# An antibody Fv against a Hyphomicrobiales acyl carrier protein

The target was an acyl carrier protein from Hyphomicrobiales, one of a family of small helical proteins that ferry acyl chains between enzymes. The site spanned helices and loops, mixing exposed hydrophobic side chains with charged ones. All structures and outcomes here came from computation, and none was tested experimentally.

Target sequence: MSELQAAKAVLSRALFIPEAMIGDDADISAVKPMDSLAFESLVLEIERHLGVEFDVVRLIGVKSVRDLAAVLEKAG

Starting Fv: VH: EVKLVESGGGLVKPGGSLKLSCAASGFTLSSYRMSWVRQTADKRLEWVASIYPRGETDYSGSVKGRFTISRDIARNILYLQMSSLRSEDTAMYYCARSNHRSYYFDYWGQGTLVTVSA VL: DVVVTQTPLSLPVSLGDQASISCRSSQSSEEYFALNPLEWYLQKPGQSPKLLIYKVSNRASGVPDRFSGSGSGTDFTLKISRVEAEDLGVYYCFQVYKDTYTFGGGTKLEIK

Backbone model:
């Protein structure tokens, strides 16, 4: 699974949106507004994908699906 | 009970070196983001460095290249190796903990004083 | 570089007054994933700093409801509705942006 597909899968599970509706270069805020519960779910889905703890500081500055994929690649 | 105890502070001349320690108890140090934060005499706070659960490190621009944050996981001790010390490094140095799911420091030690003076 | 500016630097009050402390950051905290990582700490005399407010407006455990935080973007405020003696000390705002952690310069709350 490419890190881009992993980013879509993580977002799909955290936001309850089909992967097919998430574009490779989509601005994540355009996919669905983020609230505190969704953010916590996203962090948990990232940790499930990585198999290790993930520090939320690493998400600061992430805007697009491709940005998230880069974060997952670096953490993995 | 979470506890952080800093040690190793003292008087040092400019250009000198000093290694600070922070003994952690009540939690596993490698499960948290650990940081050094310093406070100068005018009460200003400055983040110095952090080490993440997986061992990555970040430094403030003011200390990068001169200071090294590290840890001994087996002993549950955080370190700050300071080199090329300057008078502006004079401060109370705190060890601080953060949950990796939050941005803030939830526990702080009582600090250890470093004085850099000719 | 992120710059975080607090005003005023010193805030003399009488007990029972309302107090207001401003924090301005050169970098917006409203990035999508950051969810307003703007915090406030209080350092009482002879103590280490302690968390007061996280994510702009959420009171930490044990913090009285006379403390409230507000703001968005680059501008934030801490208010104390009725100052008590135990509220005296230095208040700091704090922001994380990317891999940089920045404190404001501090505001000393003191008796007139």
């Amino acid at each position: 699974m490419s890190e881009l597909q992993a980013a879509k899968a993580v977002l799909s599970r955290a936001l309850f949106i089909p992967e097919a509706m998430i574009g490779d270069d989509a601005d994540i805020s355009a996919v669905k507004p983020m609230d505190s519960l969704a953010f916590e779910s996203l962090v948990l889905e990232i940790e499930r994908h990585l198999g290790v703890e993930f520090d939320v500081v690493r998400l600061i500055g992430v805007k697009s699906v491709r940005d998230l994929a880069a974060v997952l690649e670096k953490a993995g | 009970e979470v506890k952080l105890v800093e040690s190793g502070g003292g008087l040092v001349k400019p250009g000198g070196s000093l290694k600070l320690s922070c003994a952690a108890s009540g939690f596993t140090l490698s499960s948290y983001r650990m940081s050094w934060v310093r406070q100068t005499a005018d009460k200003r706070l400055e983040w110095v460095a952090s080490i993440y659960p997986r061992g990555e490190t970040d430094y403030s621009g003011s200390v990068k290249g001169r200071f090294t944050i590290s840890r001994d996981i087996a002993r549950n001790i955080l370190y700050l190796q300071m080199s090329s010390l300057r008078s502006e490094d004079t401060a109370m140095y705190y060890c601080a903990r953060s949950n990796h799911r939050s941005y803030y420091f939830d526990y702080w030690g009582q600090g250890t004083l470093v004085t850099v003076s000719a | 570089d992120v710059v975080v500016t607090q005003t005023p630097l010193s805030l003399p009050v009488s007990l029972g007054d309302q107090a207001s402390i401003s924090c301005r950051s050169s970098q917006s905290s409203e990035e999508y994933f950051a969810l307003n990582p703007l915090e406030w700490y209080l350092q009482k005399p002879g103590q280490s700093p302690k968390l007061l407010i996280y994510k702009v407006s959420n009171r930490a455990s044990g913090v009285p409801d006379r403390f409230s935080g507000s703001g968005s973007g680059t501008d934030f405020t801490l208010k104390i509705s009725r100052v008590e003696a135990e509220d005296l000390g230095v208040y700091y705002c704090f922001q994380v942006y990317k891999d940089t952690y920045t404190f404001g310069g501090g505001t000393k709350l003191e008796i007139k």

Heavy- and light-chain residues carry the prefixes H: and L:, and unprefixed residues are the target's. Numbering is sequential along each chain. Each step was made on, and compared with, the best design so far, called the reference.

## CDR-L3 and the heavy-chain contacts around Asp55

The first step put phenylalanine in place of L:Val96, which packed against Val57 and Ile60. The variant's predicted affinity decreased. No reliable binding pose emerged, perhaps because the ring was too bulky for the space.

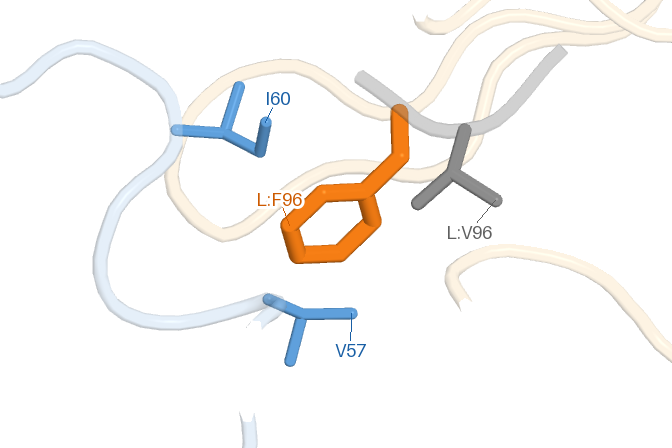
Phenylalanine in place of L:Val96 near Val57 and Ile60, with the old side chain gray, the new one orange and target residues blue. The close-ups each come from a single predicted structure, whose polar contacts are dashed; the description keeps to bonds found in a majority of the models.

The second step put alanine in place of H:Pro53, which grazed Asp55, and glutamate in place of H:Asp58, which formed a salt bridge with Arg58. Incorporating both was predicted to leave affinity about the same, and neither was kept. H:Ala53 brushed Glu53, while H:Glu58 paired with Lys74. Trading one salt bridge for another may have evened out, despite added contacts elsewhere.

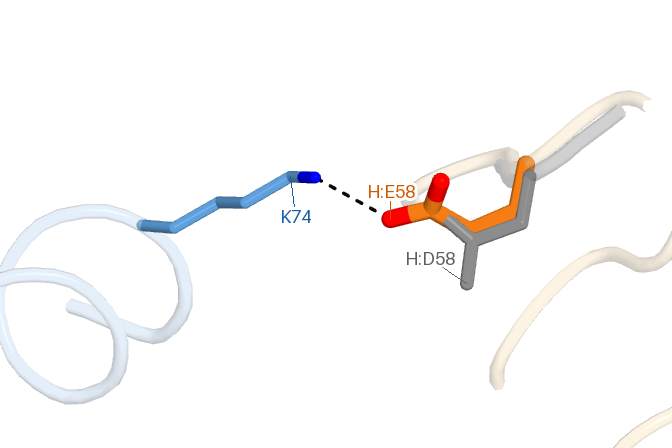
Glutamate in place of H:Asp58 near Lys74, with the old binder laid onto the new pose.

Next came tryptophan in place of H:Arg54, which lay against Val52 and hydrogen-bonded to the Ala75 backbone. Compared with the reference, it was predicted to reduce affinity sharply. The complex could not be placed with confidence. A rigid indole probably could not mimic arginine's long, flexible reach.

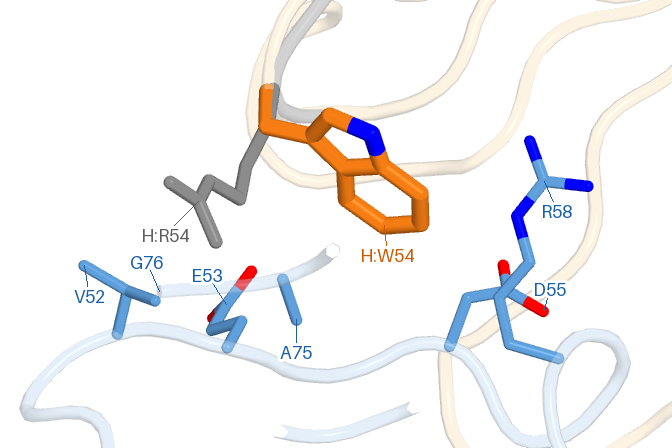
Tryptophan in place of H:Arg54 near Val52 and Ala75, with the variant laid onto the earlier design's pose.

The fourth step put threonine in place of H:Arg33, which packed on Asp55 and formed a salt bridge with it. Computed affinity fell. The pose was uncertain, but a short, neutral side chain presumably left Asp55 without its partner.

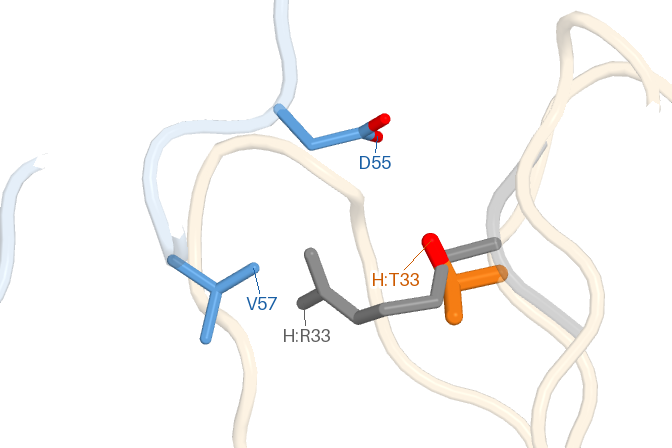
Threonine in place of H:Arg33, beside Asp55 and Val57.

## CDR-L1 and the patch around Ile28

The fifth step combined lysine in place of H:Ser102, which skimmed Val56, with leucine in place of L:Phe33, which contacted Ile28, Met34, Phe39, Leu42, Leu59 and Val62. Incorporating the pair was predicted to boost affinity, and this became the reference. H:Lys102 stayed peripheral. L:Leu33 gave up Phe39 and Leu59 but gained a backbone-to-backbone hydrogen bond with Val62. The smaller side chain may have let the loop settle closer, although neither mutation was tried alone.

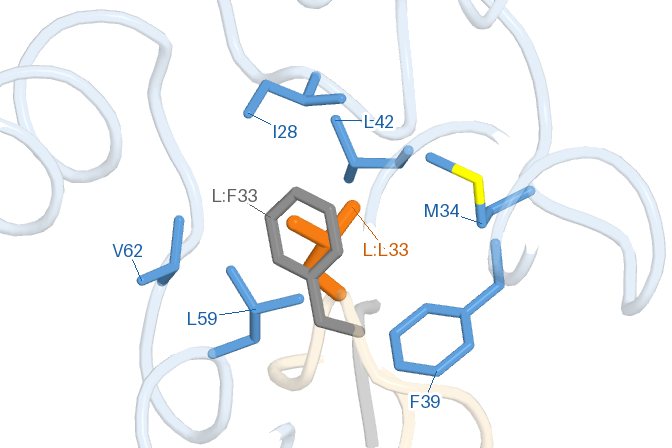
Leucine in place of L:Phe33 among Ile28, Met34, Phe39, Leu42, Leu59 and Val62.

## Both chains around Val57 and Arg58

The sixth step put tryptophan in place of H:Tyr52, which rested on Asp55 and Arg58. Relative to the reference, it was predicted to weaken binding greatly. No dependable pose was found, suggesting that the larger ring did not fit.

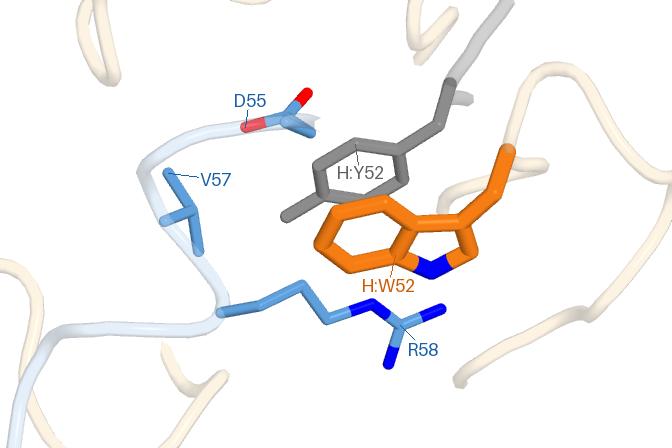
Tryptophan in place of H:Tyr52, beside Asp55, Val57 and Arg58.

Phenylalanine then went in place of L:Tyr101, which packed against Val57. Predicted affinity was maintained, and the reference stayed. The new ring made the same contact, so the hydroxyl seemed dispensable.

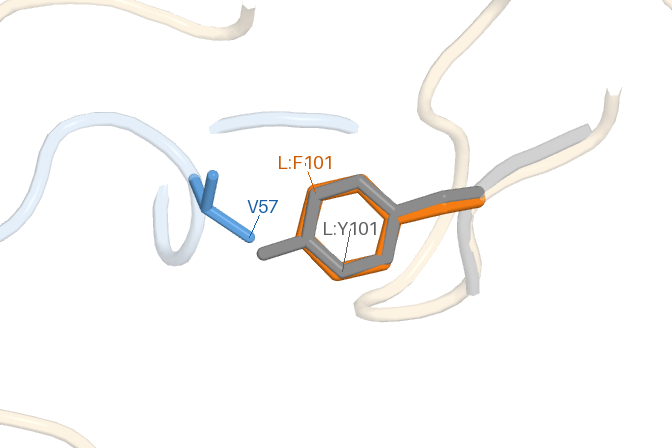
Phenylalanine in place of L:Tyr101, next to Val57.

The eighth step paired glutamate in place of H:Asp58, the partner of Arg58, with phenylalanine in place of L:Val96, against Val57 and Ile60. Incorporating them was expected to cut affinity severely. The model gave no trustworthy pose. Phenylalanine was the likelier cause, having been unfavorable alone, though glutamate may have added to the loss.

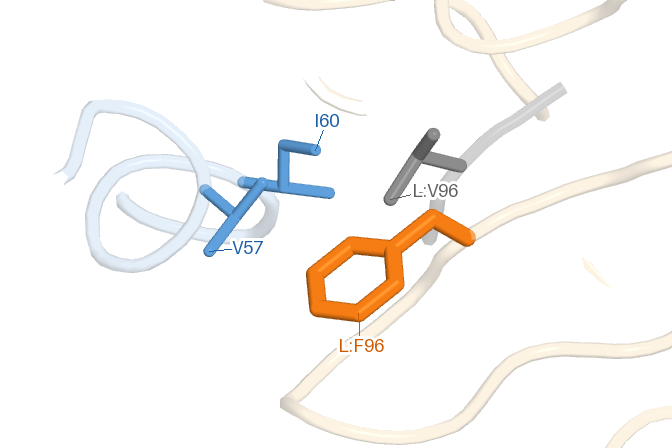
Phenylalanine in place of L:Val96, with Val57 and Ile60.

The ninth step put lysine in place of H:Arg33, leucine in place of H:Arg54 and isoleucine in place of H:Arg101. These arginines had engaged, respectively, Asp55, Val52 with the Ala75 backbone, and Val43 with Glu47. Compared with the reference, the set was predicted to lower affinity drastically. No pose was convincing. Removing positive charge opposite an acidic surface was plausibly costly, but the mutations could not be separated.

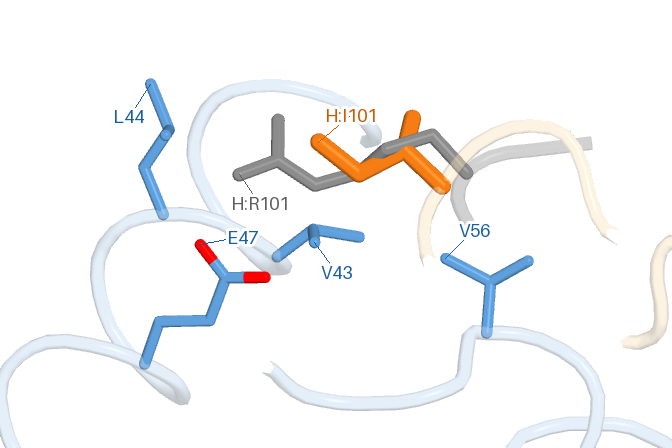
Isoleucine in place of H:Arg101, near Val43, Leu44, Glu47 and Val56.

The tenth step put lysine in place of both H:Arg33, salt-bridged to Asp55, and L:Tyr101, packed on Val57. The variant's modelled affinity dropped steeply, again without a well-defined pose. Lysine may have matched Asp55 less well than arginine did, or a charge beside Val57 may have been unwelcome.

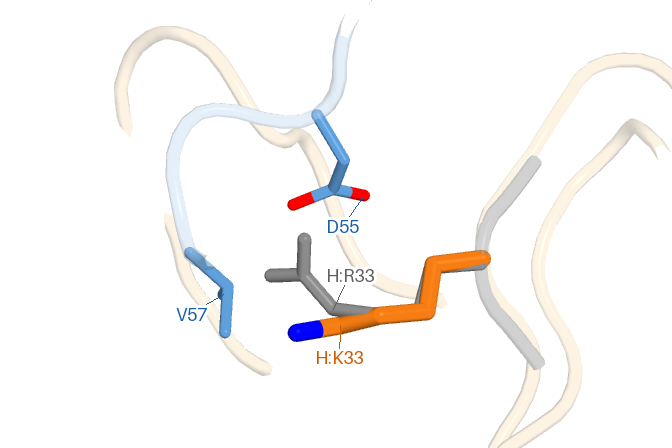
Lysine in place of H:Arg33 near Asp55 and Val57, with the variant laid onto the earlier design's pose.

The eleventh step put isoleucine in place of L:Val96, which lay against Val57 and Ile60. Incorporating it was predicted to raise affinity, and it was carried forward. The partners were unchanged. One extra methylene probably filled the space more snugly, where phenylalanine had overfilled it.

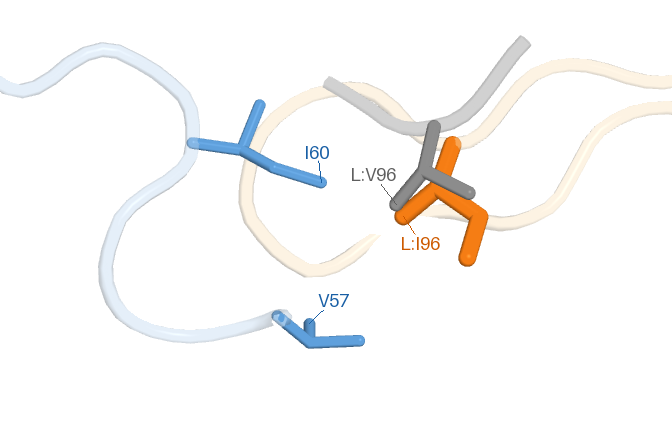
Isoleucine in place of L:Val96, against Val57 and Ile60.

## CDR-H2 and CDR-H3 from Glu47 to Ile60

The twelfth step put aspartate in place of H:Arg54, which contacted Val52 and Ala75, and methionine in place of H:His100. The histidine hydrogen-bonded to Glu47, packed on Glu53 and Asp55, and made a backbone hydrogen bond with Val56. Against the reference, the pair was predicted to reduce affinity greatly. H:Asp54 made no stable contact, while H:Met100 kept the backbone bond and added packing on Phe54 but lost Glu47. The missing side-chain hydrogen bonds and an added negative charge near acidic residues were likely causes.

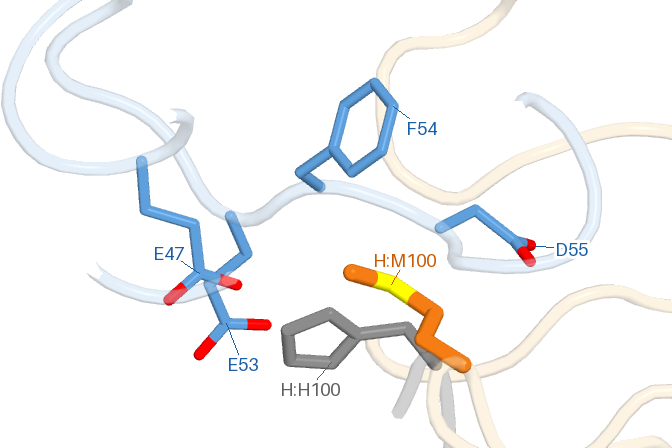
Methionine in place of H:His100, among Glu47, Glu53, Phe54 and Asp55.

The thirteenth step put methionine in place of H:His100, with the contacts just described, leucine in place of H:Tyr103, which covered Val56, Val57 and Ile60, and phenylalanine in place of L:Tyr97, which grazed Ile60. Predicted affinity decreased. H:Met100 lost Glu47 and Glu53, H:Leu103 lost Ile60, and L:Phe97 remained marginal. H:Tyr52 also shed packing, and H:Arg54 its bond to Ala75. The missing Glu47 bond, shared with the previous variant, may have contributed.

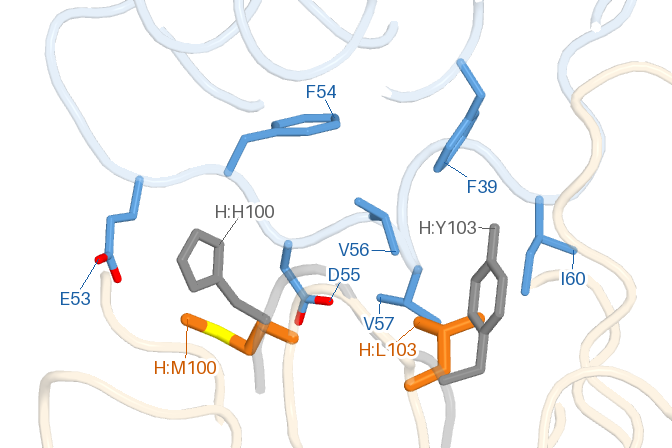
Methionine in place of H:His100 and leucine in place of H:Tyr103, near Asp55, Val56, Val57 and Ile60.

The fourteenth step put isoleucine in place of H:Pro53, which brushed Glu53 and Asp55, tyrosine in place of H:Lys102, which skimmed Val56, and leucine in place of H:Tyr103, over Val56, Val57 and Ile60. Incorporating all three was predicted to improve affinity, giving a new reference. H:Ile53 and H:Tyr102 hardly touched the target, H:Leu103 kept the tyrosine's partners, and H:Arg33 gained packing on Asp55 and Val57. The loops may have seated better, but no single mutation could be credited.

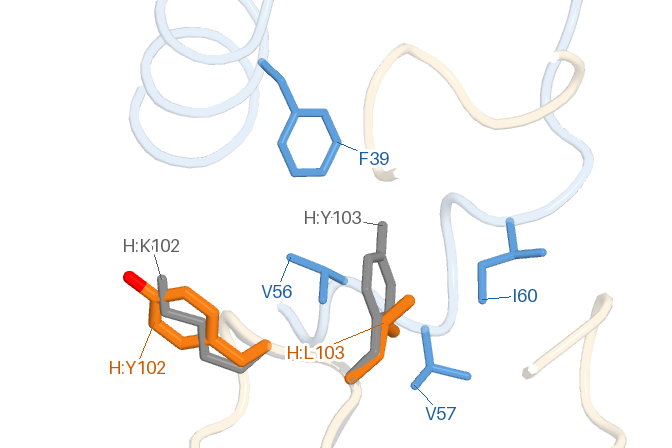
Leucine in place of H:Tyr103 and tyrosine in place of H:Lys102, near Phe39, Val56, Val57 and Ile60.

The fifteenth step put lysine in place of H:Tyr102, which only grazed Val56. Compared with the reference, it was predicted to preserve affinity, so tyrosine stayed. Lysine made equally slight contact, suggesting that the preceding gain came from H:Ile53, H:Leu103 or both.

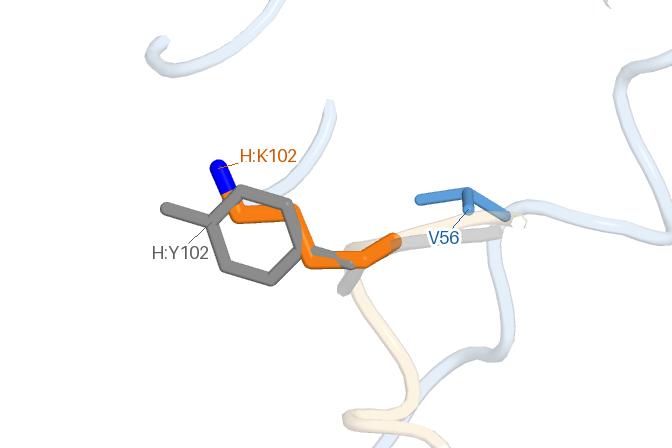
Lysine in place of H:Tyr102, beside Val56.

## The interface as a whole

The best design came from the fourteenth step and differed from the start by H:Ile53, H:Tyr102, H:Leu103, L:Leu33 and L:Ile96. Its interface was modelled confidently, and its predicted binding was far better than the start's.

Final Fv: VH: EVKLVESGGGLVKPGGSLKLSCAASGFTLSSYRMSWVRQTADKRLEWVASIYIRGETDYSGSVKGRFTISRDIARNILYLQMSSLRSEDTAMYYCARSNHRYLYFDYWGQGTLVTVSA VL: DVVVTQTPLSLPVSLGDQASISCRSSQSSEEYLALNPLEWYLQKPGQSPKLLIYKVSNRASGVPDRFSGSGSGTDFTLKISRVEAEDLGVYYCFQIYKDTYTFGGGTKLEIK

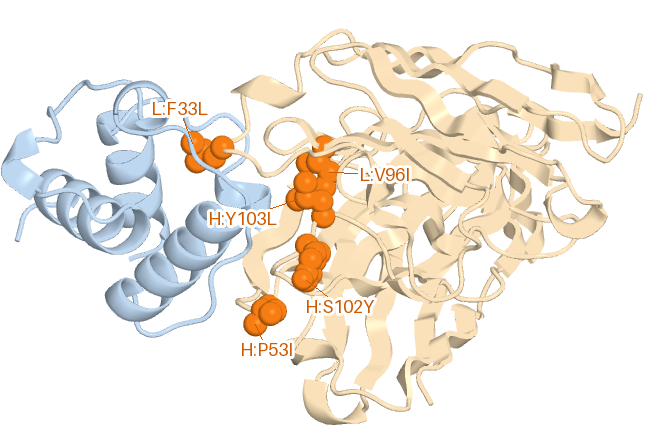
The final complex, with the target pale blue, the binder pale orange and side chains that differ from the start as orange spheres.

On the hydrophobic surface, the predictions favored medium-sized aliphatic side chains. L:Ile96 against Val57 and Ile60 was the clearest case. L:Leu33 against Ile28, Phe39 and Val62, and H:Leu103 over Val56, Val57 and Ile60, gained only alongside other mutations. L:101 accepted tyrosine or phenylalanine, and H:102 lysine or tyrosine.

On the polar side, they favored keeping H:Arg33 on Asp55, H:Arg54 at the Ala75 backbone and H:Tyr52 against Asp55 and Arg58. With less direct support, they also favored H:His100 and H:Arg101 on Glu47, while H:Glu56 and H:Asp58 balanced Arg58. They disfavored phenylalanine at L:96, tryptophan at H:52 or H:54, and giving up the arginines that faced the target's acidic surface.